# Fitting a helical minibinder to an ArnR1-like winged helix-turn-helix protein

A surface that mixes oily side chains with exposed charges poses a double problem: a binder must shield the nonpolar parts from water while leaving the charges solvated or paired. This site on the ArnR1-like winged helix-turn-helix domain-containing protein presented such a surface, with tryptophans, leucines and phenylalanines bordered by arginine, lysine and acidic residues. All structures and binding outcomes described here were predicted by computation, and none was measured.

Target sequence: MGSPSPPDRPDLFVVARFLERLWREGEPMVKTRLQVAANVNYDVFAKYLAWFQSRGLVNLESDADGRDRVAITEKGKRAYRQLVEWINEFVRGERMDGPLWR

Starting 91-residue minibinder: SEEEFRRELEEIKEDRREILRLMREGEPSQFPTMREKIKVLREKAKALKKRVKKEEKDEEVKEDLVDDLEIAEVFLEPLEAFLDRMEEAAQ

Structure prediction before any mutation:
């Protein structure tokens, strides 16, 4: 049983990419479209989605066609704004470009 | 009181900013300090959230404070993961 290549711990940049995509969308996104945008396999996608749900940052909704959609919550929008502030500070400090950020 | 709670929340946000500054500028010898600060911040956020839920009567103020405290807690997991990677890279 090999350990998966994806980290068992949330990656800061993957978290930021998920939230940024949902924030930019402005409306609930079809789940499969979000997975494609995040460019991760389903197992990794499912872990991050569950992580976001359990923290109240996103909700799952069904649309009129019965498809699952991912919607950023107001708490999720606030979290994204704070995360962007952090990332911008790190970029100015150059550690975001170092090997430690991967 | 609301004023006291908001002052404590601002202290938590400043502690978080200090952790980020240390991660940006700090030396490997400071990694244990960074980890201890994350632990303390998590404990502070949990304790303040409990007090706010118990004592604050204004539902709008309570919800606002709880949301910000939960956001402060949420990103500590990615920060700990990043610190673990920094420590591994330094070995």
């Amino acid at each position: 049983m090999g350990s998966p290549s994806p980290p068992d711990r949330p990656d800061l940049f993957v978290v930021a990419r998920f939230l940024e995509r949902l924030w930019r969308e402005g409306e609930p996104m079809v789940k499969t479209r979000l997975q494609v945008a995040a460019n991760v396999n389903y197992d990794v996608f499912a872990k991050y989605l569950a992580w976001f749900q359990s923290r109240g940052l996103v909700n799952l909704e069904s649309d009129a066609d019965g498809r699952d959609r991912v919607a950023i919550t107001e708490k999720g929008k606030r979290a994204y704004r704070q995360l962007v502030e952090w990332i911008n500070e790190f970029v100015r400090g150059e550690r975001m470009d170092g090997p430690l950020w991967r | 009181s609301e004023e006291e709670f908001r002052r404590e929340l601002e202290e938590i946000k400043e502690d978080r900013r200090e952790i980020l500054r240390l991660m940006r500028e700090g030396e490997p010898s400071q990694f244990p300090t960074m980890r201890e600060k994350i632990k303390v911040l998590r404990e502070k956020a949990k304790a303040l959230k409990k007090r706010v839920k118990k004592e604050e009567k204004d539902e709008e103020v309570k919800e606002d404070l709880v949301d910000d405290l939960e956001i402060a807690e949420v990103f500590l997991e990615p920060l700990e993961a990043f610190l673990d990677r920094m420590e591994e890279a330094a070995q």

The binder's helix 3 made most of the initial contacts, running from target Lys75 and Arg78, past Trp51, to the loop containing Arg9. Its helix 1 lay against target Trp86 and Phe90. Each mutant was built from and compared with the parent sequence, meaning the best design at that moment. Every change was made in the binder.

## The basic rim

The first mutant, Asp68Asn with Glu70Pro, ranked far lower than the parent sequence. These helix 3 carboxylates had formed salt bridges with target Arg78 and Lys75, respectively, and the mutant could not be placed reliably on the target. Lost charge pairing or distortion by proline, which lacks the backbone hydrogen that helices use for bonding, could have been responsible.

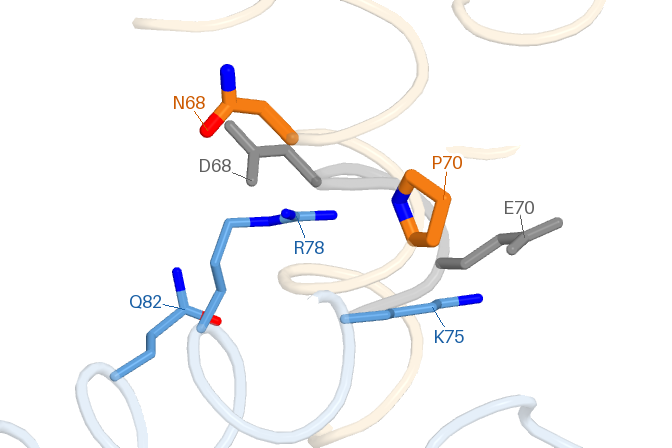
Asp68Asn and Glu70Pro near target Lys75, Arg78 and Gln82, with old side chains gray, new ones orange and target residues blue. Here and below, any dashes link polar atoms that lie close in one sampled model; the text follows the consensus of the predictions, so the two can differ.

## The aromatic face around target Trp86 and Phe90

Combining Met23Val, Arg24Met and Phe75Ile left the ranking about the same. On helix 1, Val23 lost a marginal contact with target Phe90, while Met24 kept that ring but gave up target Arg95. On helix 3, Phe75 had rested against target Leu19, Ala79, Leu83 and Trp86, whereas isoleucine only grazed the surface. The contacts did not explain why these losses cost so little.

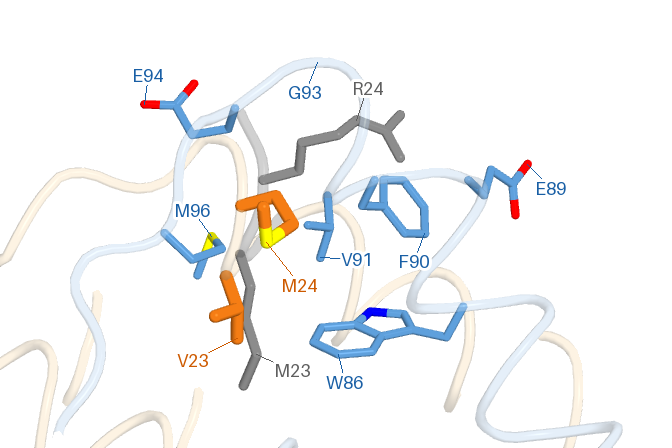
Arg24Met and Met23Val beside target Trp86, Glu89 and Phe90.

Arg16Glu with Phe75Met was more likely to bind, by the model, and became the parent sequence. Glu16 on helix 1 preserved arginine's hydrogen bond to target Gln82 and its packing against Trp86, despite the reversed charge. Met75 retained target Leu83 and Trp86 but let go of Leu19 and Ala79. Flexible methionine may have fitted more easily, or extra negative charge may have suited the basic rim; neither change was tested alone.

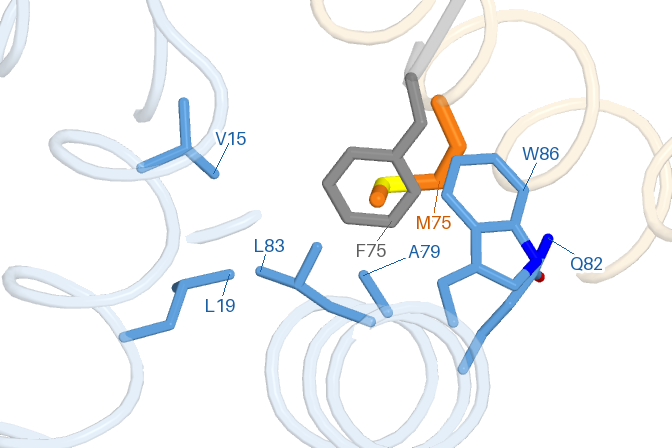
Phe75Met among target Leu19, Ala79, Leu83 and Trp86.

Arg24Asp and Asp67Asn together made no appreciable difference to the ranking and were not kept. Asp24 still leaned on target Phe90 but lost arginine's hydrogen bond to the Glu89 backbone. On helix 3, neutral Asn67 surrendered salt bridges to target Lys75 and Arg78. Neighboring binder carboxylates may have made that charge redundant.

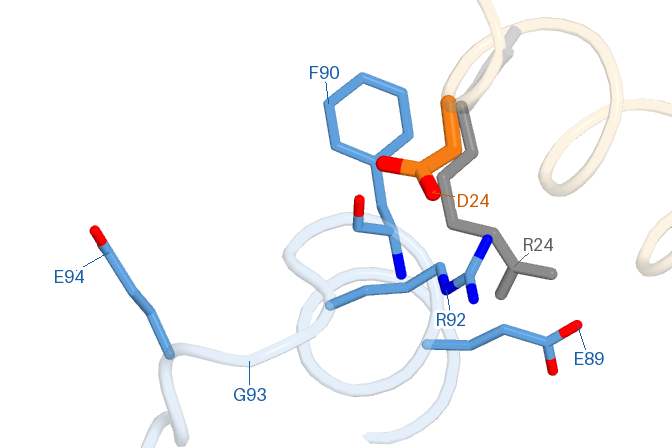
Arg24Asp near target Glu89, Phe90 and Arg92.

## The edge beside target Trp51

The mutant carrying Arg17Pro and Glu77Pro fell far below the parent sequence. Glu77 had packed against target Pro10 and Trp51, hydrogen-bonded to that tryptophan and paired with Arg55; Pro77 merely brushed target Asp8 and Pro10. Pro17 met target Trp86, where arginine had only skimmed Glu85 and Glu89. Putting proline into both contacting helices probably disturbed their shape.

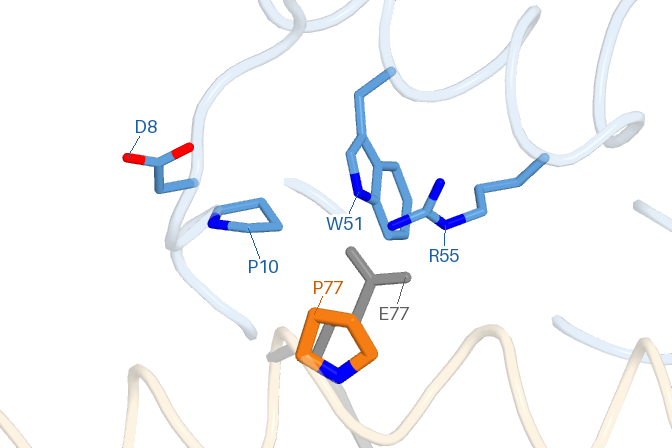
Glu77Pro facing target Asp8, Pro10, Trp51 and Arg55.

The mutant carrying Lys13Gln and Glu77Ile ranked higher, and both changes were carried forward. Position 13 on helix 1 had no lasting target contact in either form. Ile77 kept the packing against target Pro10 and Trp51 without glutamate's hydrogen bond or salt bridge, and binder Leu20 regained target Phe90. Nonpolar contact thus appeared sufficient at position 77, although the gain could not be assigned to isoleucine alone.

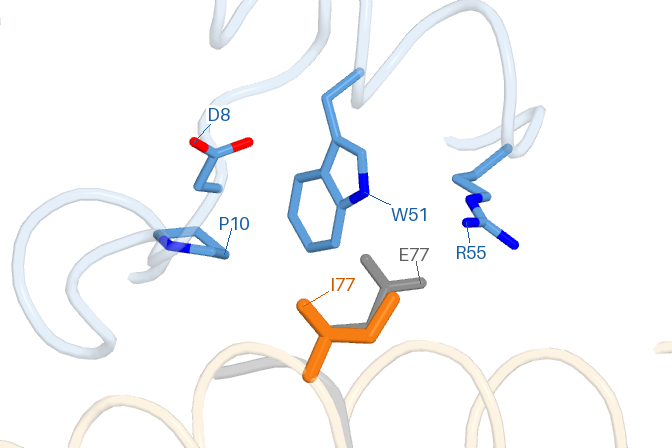
Glu77Ile beside target Pro10, Trp51 and Arg55.

## Helix 1 and the surroundings of target Phe90

With Met23Ser and Glu88Tyr, the binder was less likely to bind, by the model. Met23 had lain against target Phe90, which the small, polar serine scarcely reached. Near the end of helix 3, Tyr88 found no stable partner to replace glutamate's salt bridge with target Arg9. Either loss could have contributed.

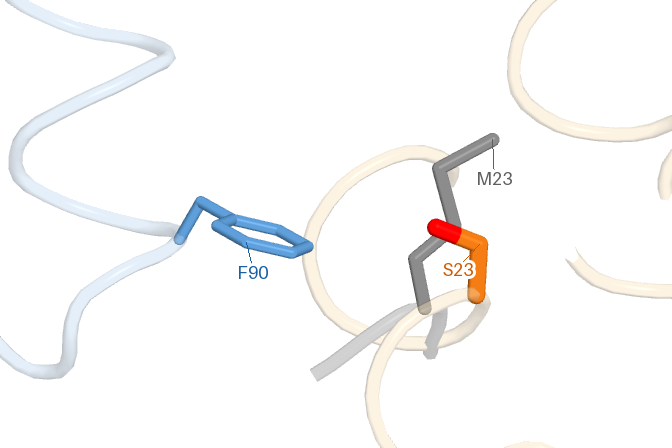
Met23Ser next to target Phe90.

Arg24Gln plus Ala72Leu ranked much lower. Gln24 stayed against target Phe90 and met Gly93, but lost Arg92 and the hydrogen bond to the Glu89 backbone. Position 72 on helix 3 only grazed target Gln82 before and after. Since earlier mutants had tolerated replacing Arg24, crowding by the larger Leu72 was a plausible cause, though the contacts did not show it.

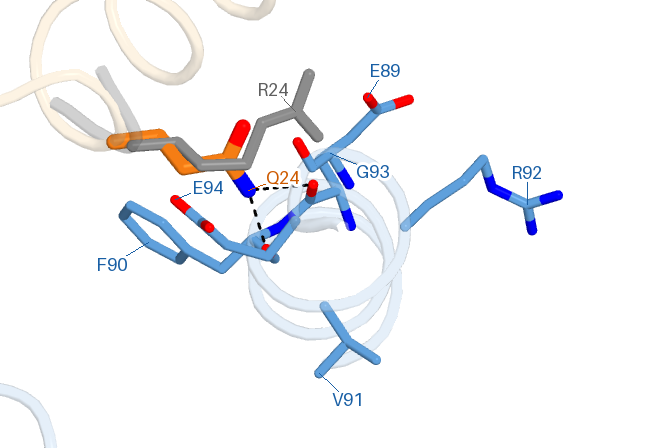
Arg24Gln alongside target Glu89, Phe90, Arg92 and Gly93.

Pairing Leu20Lys with Phe82Tyr made binding far less likely, by the model. Leu20 on helix 1 had spanned target Trp86, Glu89 and Phe90, and lysine retained only Trp86. On helix 3, Tyr82 kept target Phe90 but lost Phe13. Burying a charge is costly because it must shed water, which made lysine on this aromatic surface the likelier cause.

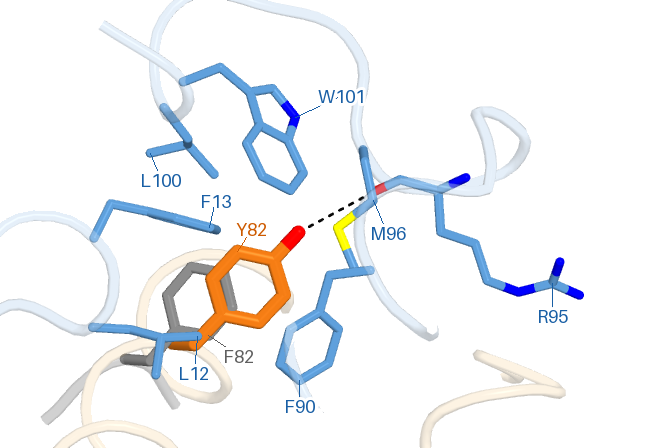
Phe82Tyr among target Leu12, Phe13 and Phe90.

## Helix 3 across target Trp51 and Leu12

Asp64Tyr, Val74Trp and Ile77Phe together lowered the ranking. Tyr64 traded a salt bridge with target Arg78 for packing against it. Trp74 kept target Arg55 but exchanged Trp51 for Lys75, and Phe77 left target Pro10 and Trp51 for Asp8. Binder Pro78 also lost target Trp51, suggesting that the bulky rings held the helix away from that tryptophan.

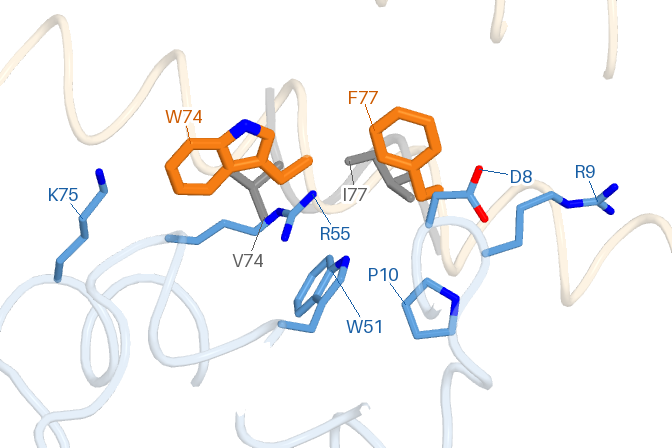
Val74Trp and Ile77Phe around target Asp8, Trp51, Arg55 and Lys75.

Lys50Ala, Ile77Glu and Pro78Leu together raised the ranking, giving a new parent sequence. Position 50 on helix 2 remained out of steady contact, while Glu77 recovered its hydrogen bond to target Trp51 and salt bridge with Arg55. Leu78 kept proline's contacts with target Pro10, Leu12 and Trp51 and extended to Val15 and Leu83. Leucine probably filled this hydrophobic pocket more completely and favored a regular helix, although the other changes may have shared in the gain.

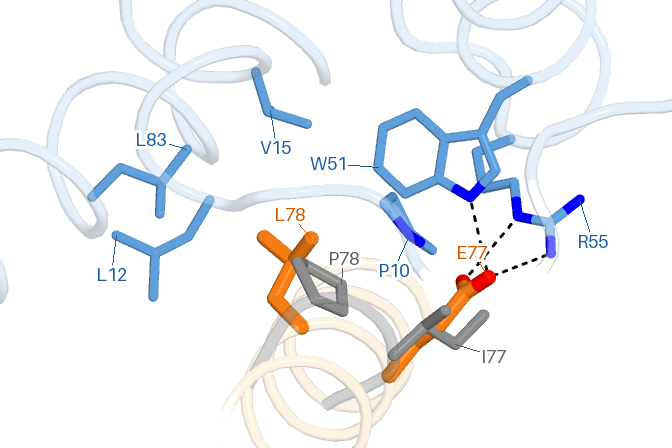
Pro78Leu and Ile77Glu with target Pro10, Leu12, Val15, Trp51, Arg55 and Leu83.

A mutant with Ser1Asp, Glu36Arg and Leu78Val was far less likely to bind, by the model. Neither the binder's first residue nor position 36 on helix 2 engaged the target, before or after. Val78 held only target Leu12 out of the pocket that leucine had occupied. Valine is shorter and branches close to the backbone, so poor filling was the most direct explanation.

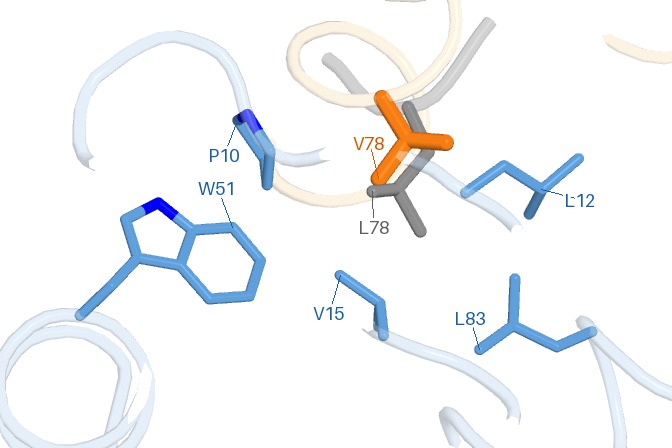
Leu78Val facing target Pro10, Leu12, Val15, Trp51 and Leu83.

## Charged and nonpolar stretches of helix 3

Glu70Asp with Glu88Tyr ranked about level with the parent sequence, which stayed in place. The shorter Asp70 preserved the salt bridge to target Lys75 and also packed against it. Tyr88 again lost target Arg9, but binder Glu80 picked up that arginine. The charged contacts seemed able to rearrange at little cost.

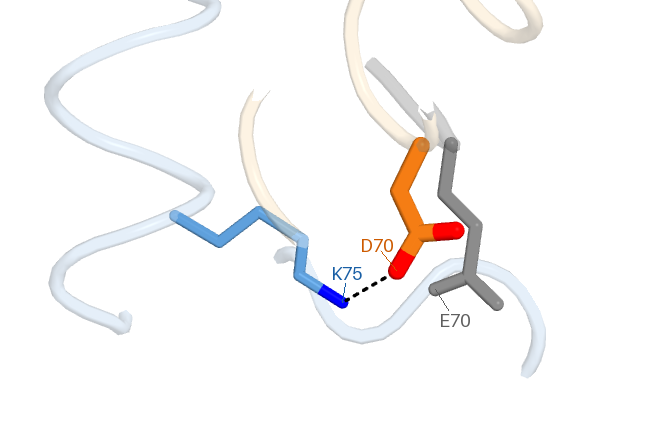
Glu70Asp next to target Lys75.

Introducing Val74Pro, Leu78Lys and Phe82Trp sent the ranking sharply lower. Val74 had contacted target Trp51 and Arg55, Leu78 had occupied the pocket, and Phe82 had touched target Leu12 and Phe90. No dependable bound arrangement emerged, so new contacts could not be read. A proline within the helix and a charge aimed at a nonpolar pocket were both plausible liabilities.

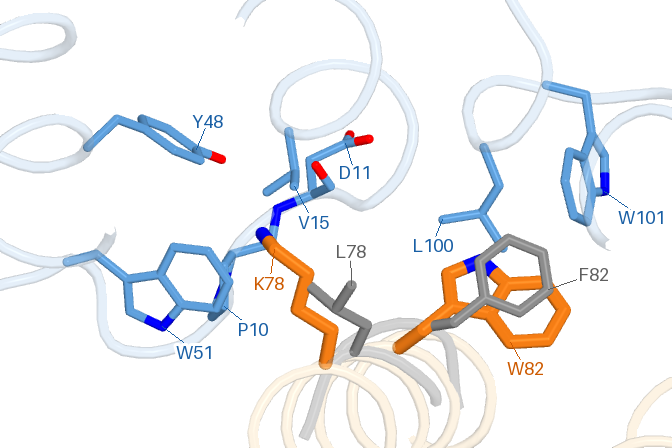
Leu78Lys and Phe82Trp, overlaid on the parent sequence's pose, near target Pro10, Val15, Trp51 and Trp101.

After Glu16Asp and Asp67Asn, the binder was about as likely to bind as before, by the model, and neither change was retained. Asp16 on helix 1 rested against target Trp86 as glutamate had. Asn67 again reduced salt bridges with target Lys75 and Arg78 to glancing contacts, reinforcing the inference that this carboxylate was dispensable.

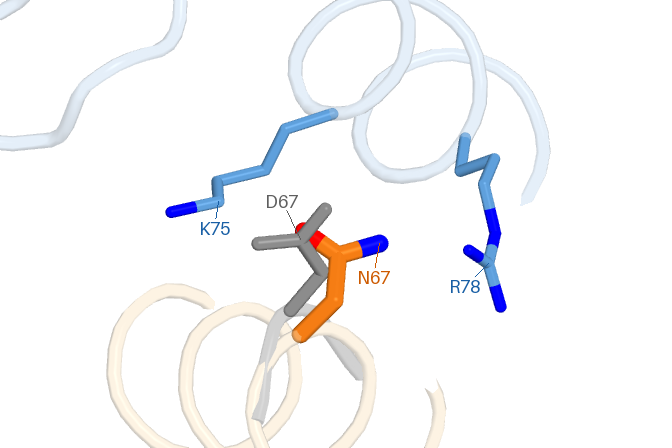
Asp67Asn beside target Lys75 and Arg78.

## The hydrophobic pocket and its borders

Met23Val combined with Phe82Glu scarcely moved the ranking, and the parent sequence stood. Val23 settled against target Phe90, which methionine had only brushed in this parent. Glu82 abandoned target Leu12 and Phe90 and sat near the like charge of Asp11. The contacts did not account for this tolerance, but a ring at position 82 was apparently optional.

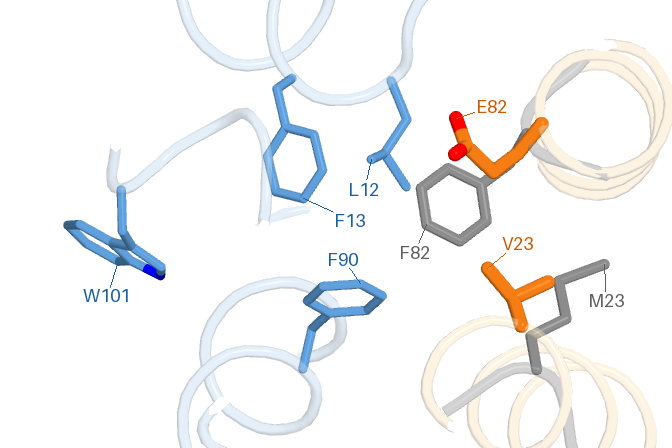
Phe82Glu and Met23Val near target Leu12, Phe13 and Phe90.

The combination of Lys62Arg, Met75Phe and Leu78Pro ranked lower. Position 62 on helix 3 had no persistent target partner either way. Phe75 kept target Gln82 and Trp86 but swapped Leu83 for Ala79, while Pro78 retained only target Pro10 and Leu12. Restoring these starting residues left the pocket less fully contacted, which probably explained the decline.

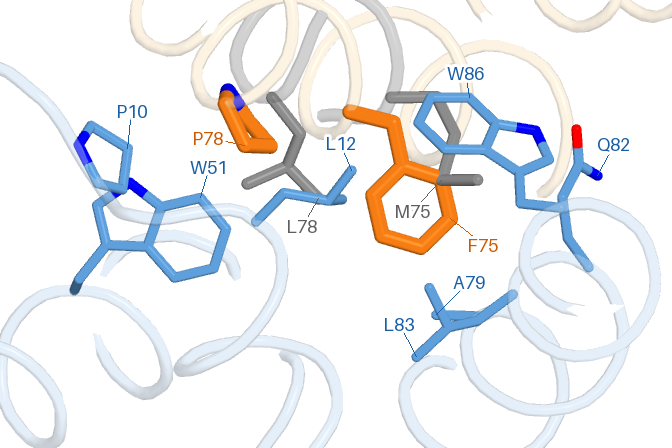
Leu78Pro and Met75Phe among target Leu12, Trp51, Ala79, Leu83 and Trp86.

Arg24Val with Phe82Tyr produced a roughly unchanged ranking and was not adopted. Val24 maintained contact with target Phe90 while losing Gly93 and the hydrogen bond to the Glu89 backbone. Tyr82 shifted from target Leu12 and Phe90 to Phe13. Its acceptance here pointed toward Leu20Lys as the trouble in the earlier pairing, although the parent sequences differed.

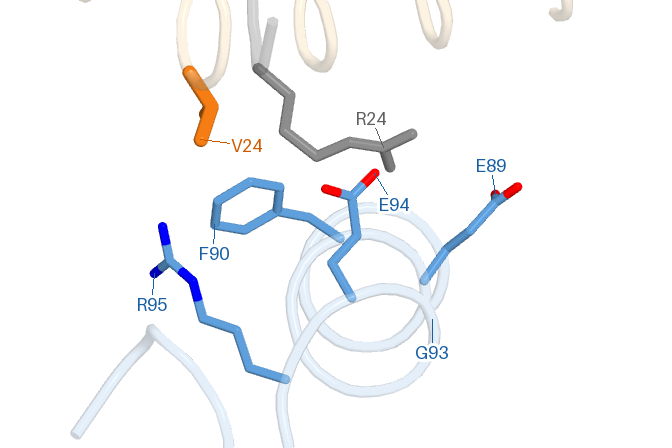
Arg24Val alongside target Glu89, Phe90 and Gly93.

Leu78Gln and Phe82Met yielded a mutant much less likely to bind, by the model. Gln78 touched target Leu12 and hydrogen-bonded to its backbone but lost the rest of the pocket. Met82 kept only target Phe90, and binder Glu77 stopped packing against target Pro10 and Trp51. Given the tolerance at position 82, the polar amide at 78 was the likelier cause, its hydrogen bond apparently a poor exchange for leucine's packing.

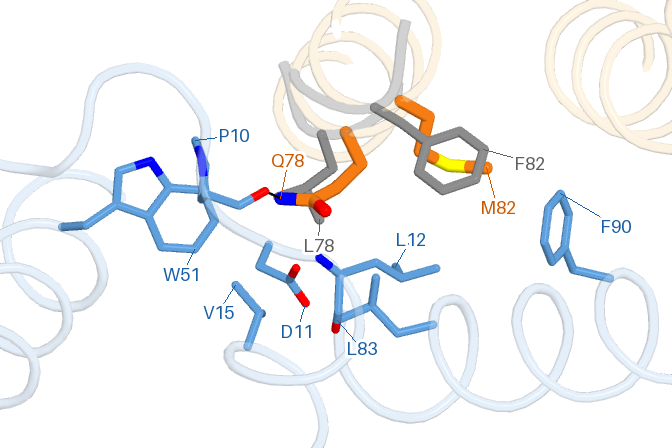
Leu78Gln and Phe82Met with target Pro10, Leu12, Val15, Trp51 and Phe90.

## The whole interface

The best design overall came from the Lys50Ala, Ile77Glu and Pro78Leu mutant. It ranked far higher than the starting design and had a confidently predicted interface. Its net changes were Lys13Gln, Arg16Glu, Lys50Ala, Phe75Met and Pro78Leu, since position 77 had returned to glutamate.

Final sequence: SEEEFRRELEEIQEDEREILRLMREGEPSQFPTMREKIKVLREKAKALKARVKKEEKDEEVKEDLVDDLEIAEVMLELLEAFLDRMEEAAQ

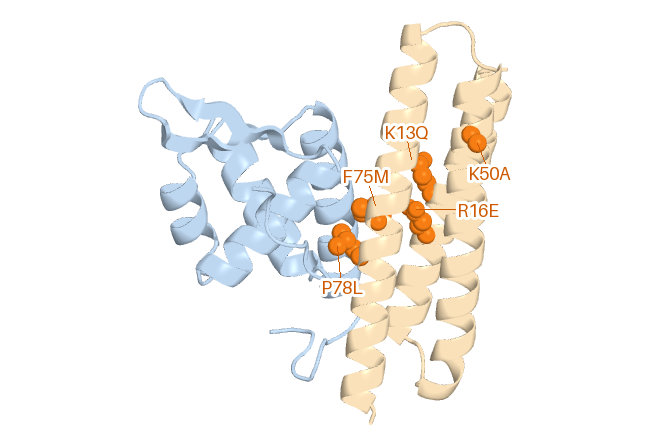
The final complex, with the target pale blue, the binder pale orange and side chains that differ from the start as orange spheres.

The predictions favored a closely fitted nonpolar strip on helix 3. The strongest evidence concerned binder position 78, where leucine reached target Pro10, Leu12, Val15, Trp51 and Leu83. Every mutant that replaced it, with valine, lysine, proline or glutamine, ranked lower, though each carried other changes. Around it, the favored design used medium-sized hydrophobic residues at Ile71, Val74 and Met75, while Leu20 on helix 1 covered target Trp86 and Phe90. Binder position 77 accepted glutamate or isoleucine, both of which stayed against target Trp51.

At the rim, the favored design set acidic residues at 64, 67, 68 and 70 opposite target Lys75 and Arg78, though the charge at 67 appeared expendable. Binder positions 24 and 82 tolerated varied chemistry. The predictions argued against new prolines in the contacting helices, added aromatic bulk beside target Trp51, a charge at binder position 20 and, more tentatively, a larger residue at 72. Above all, they disfavored a short or polar side chain in place of the binder's Leu78.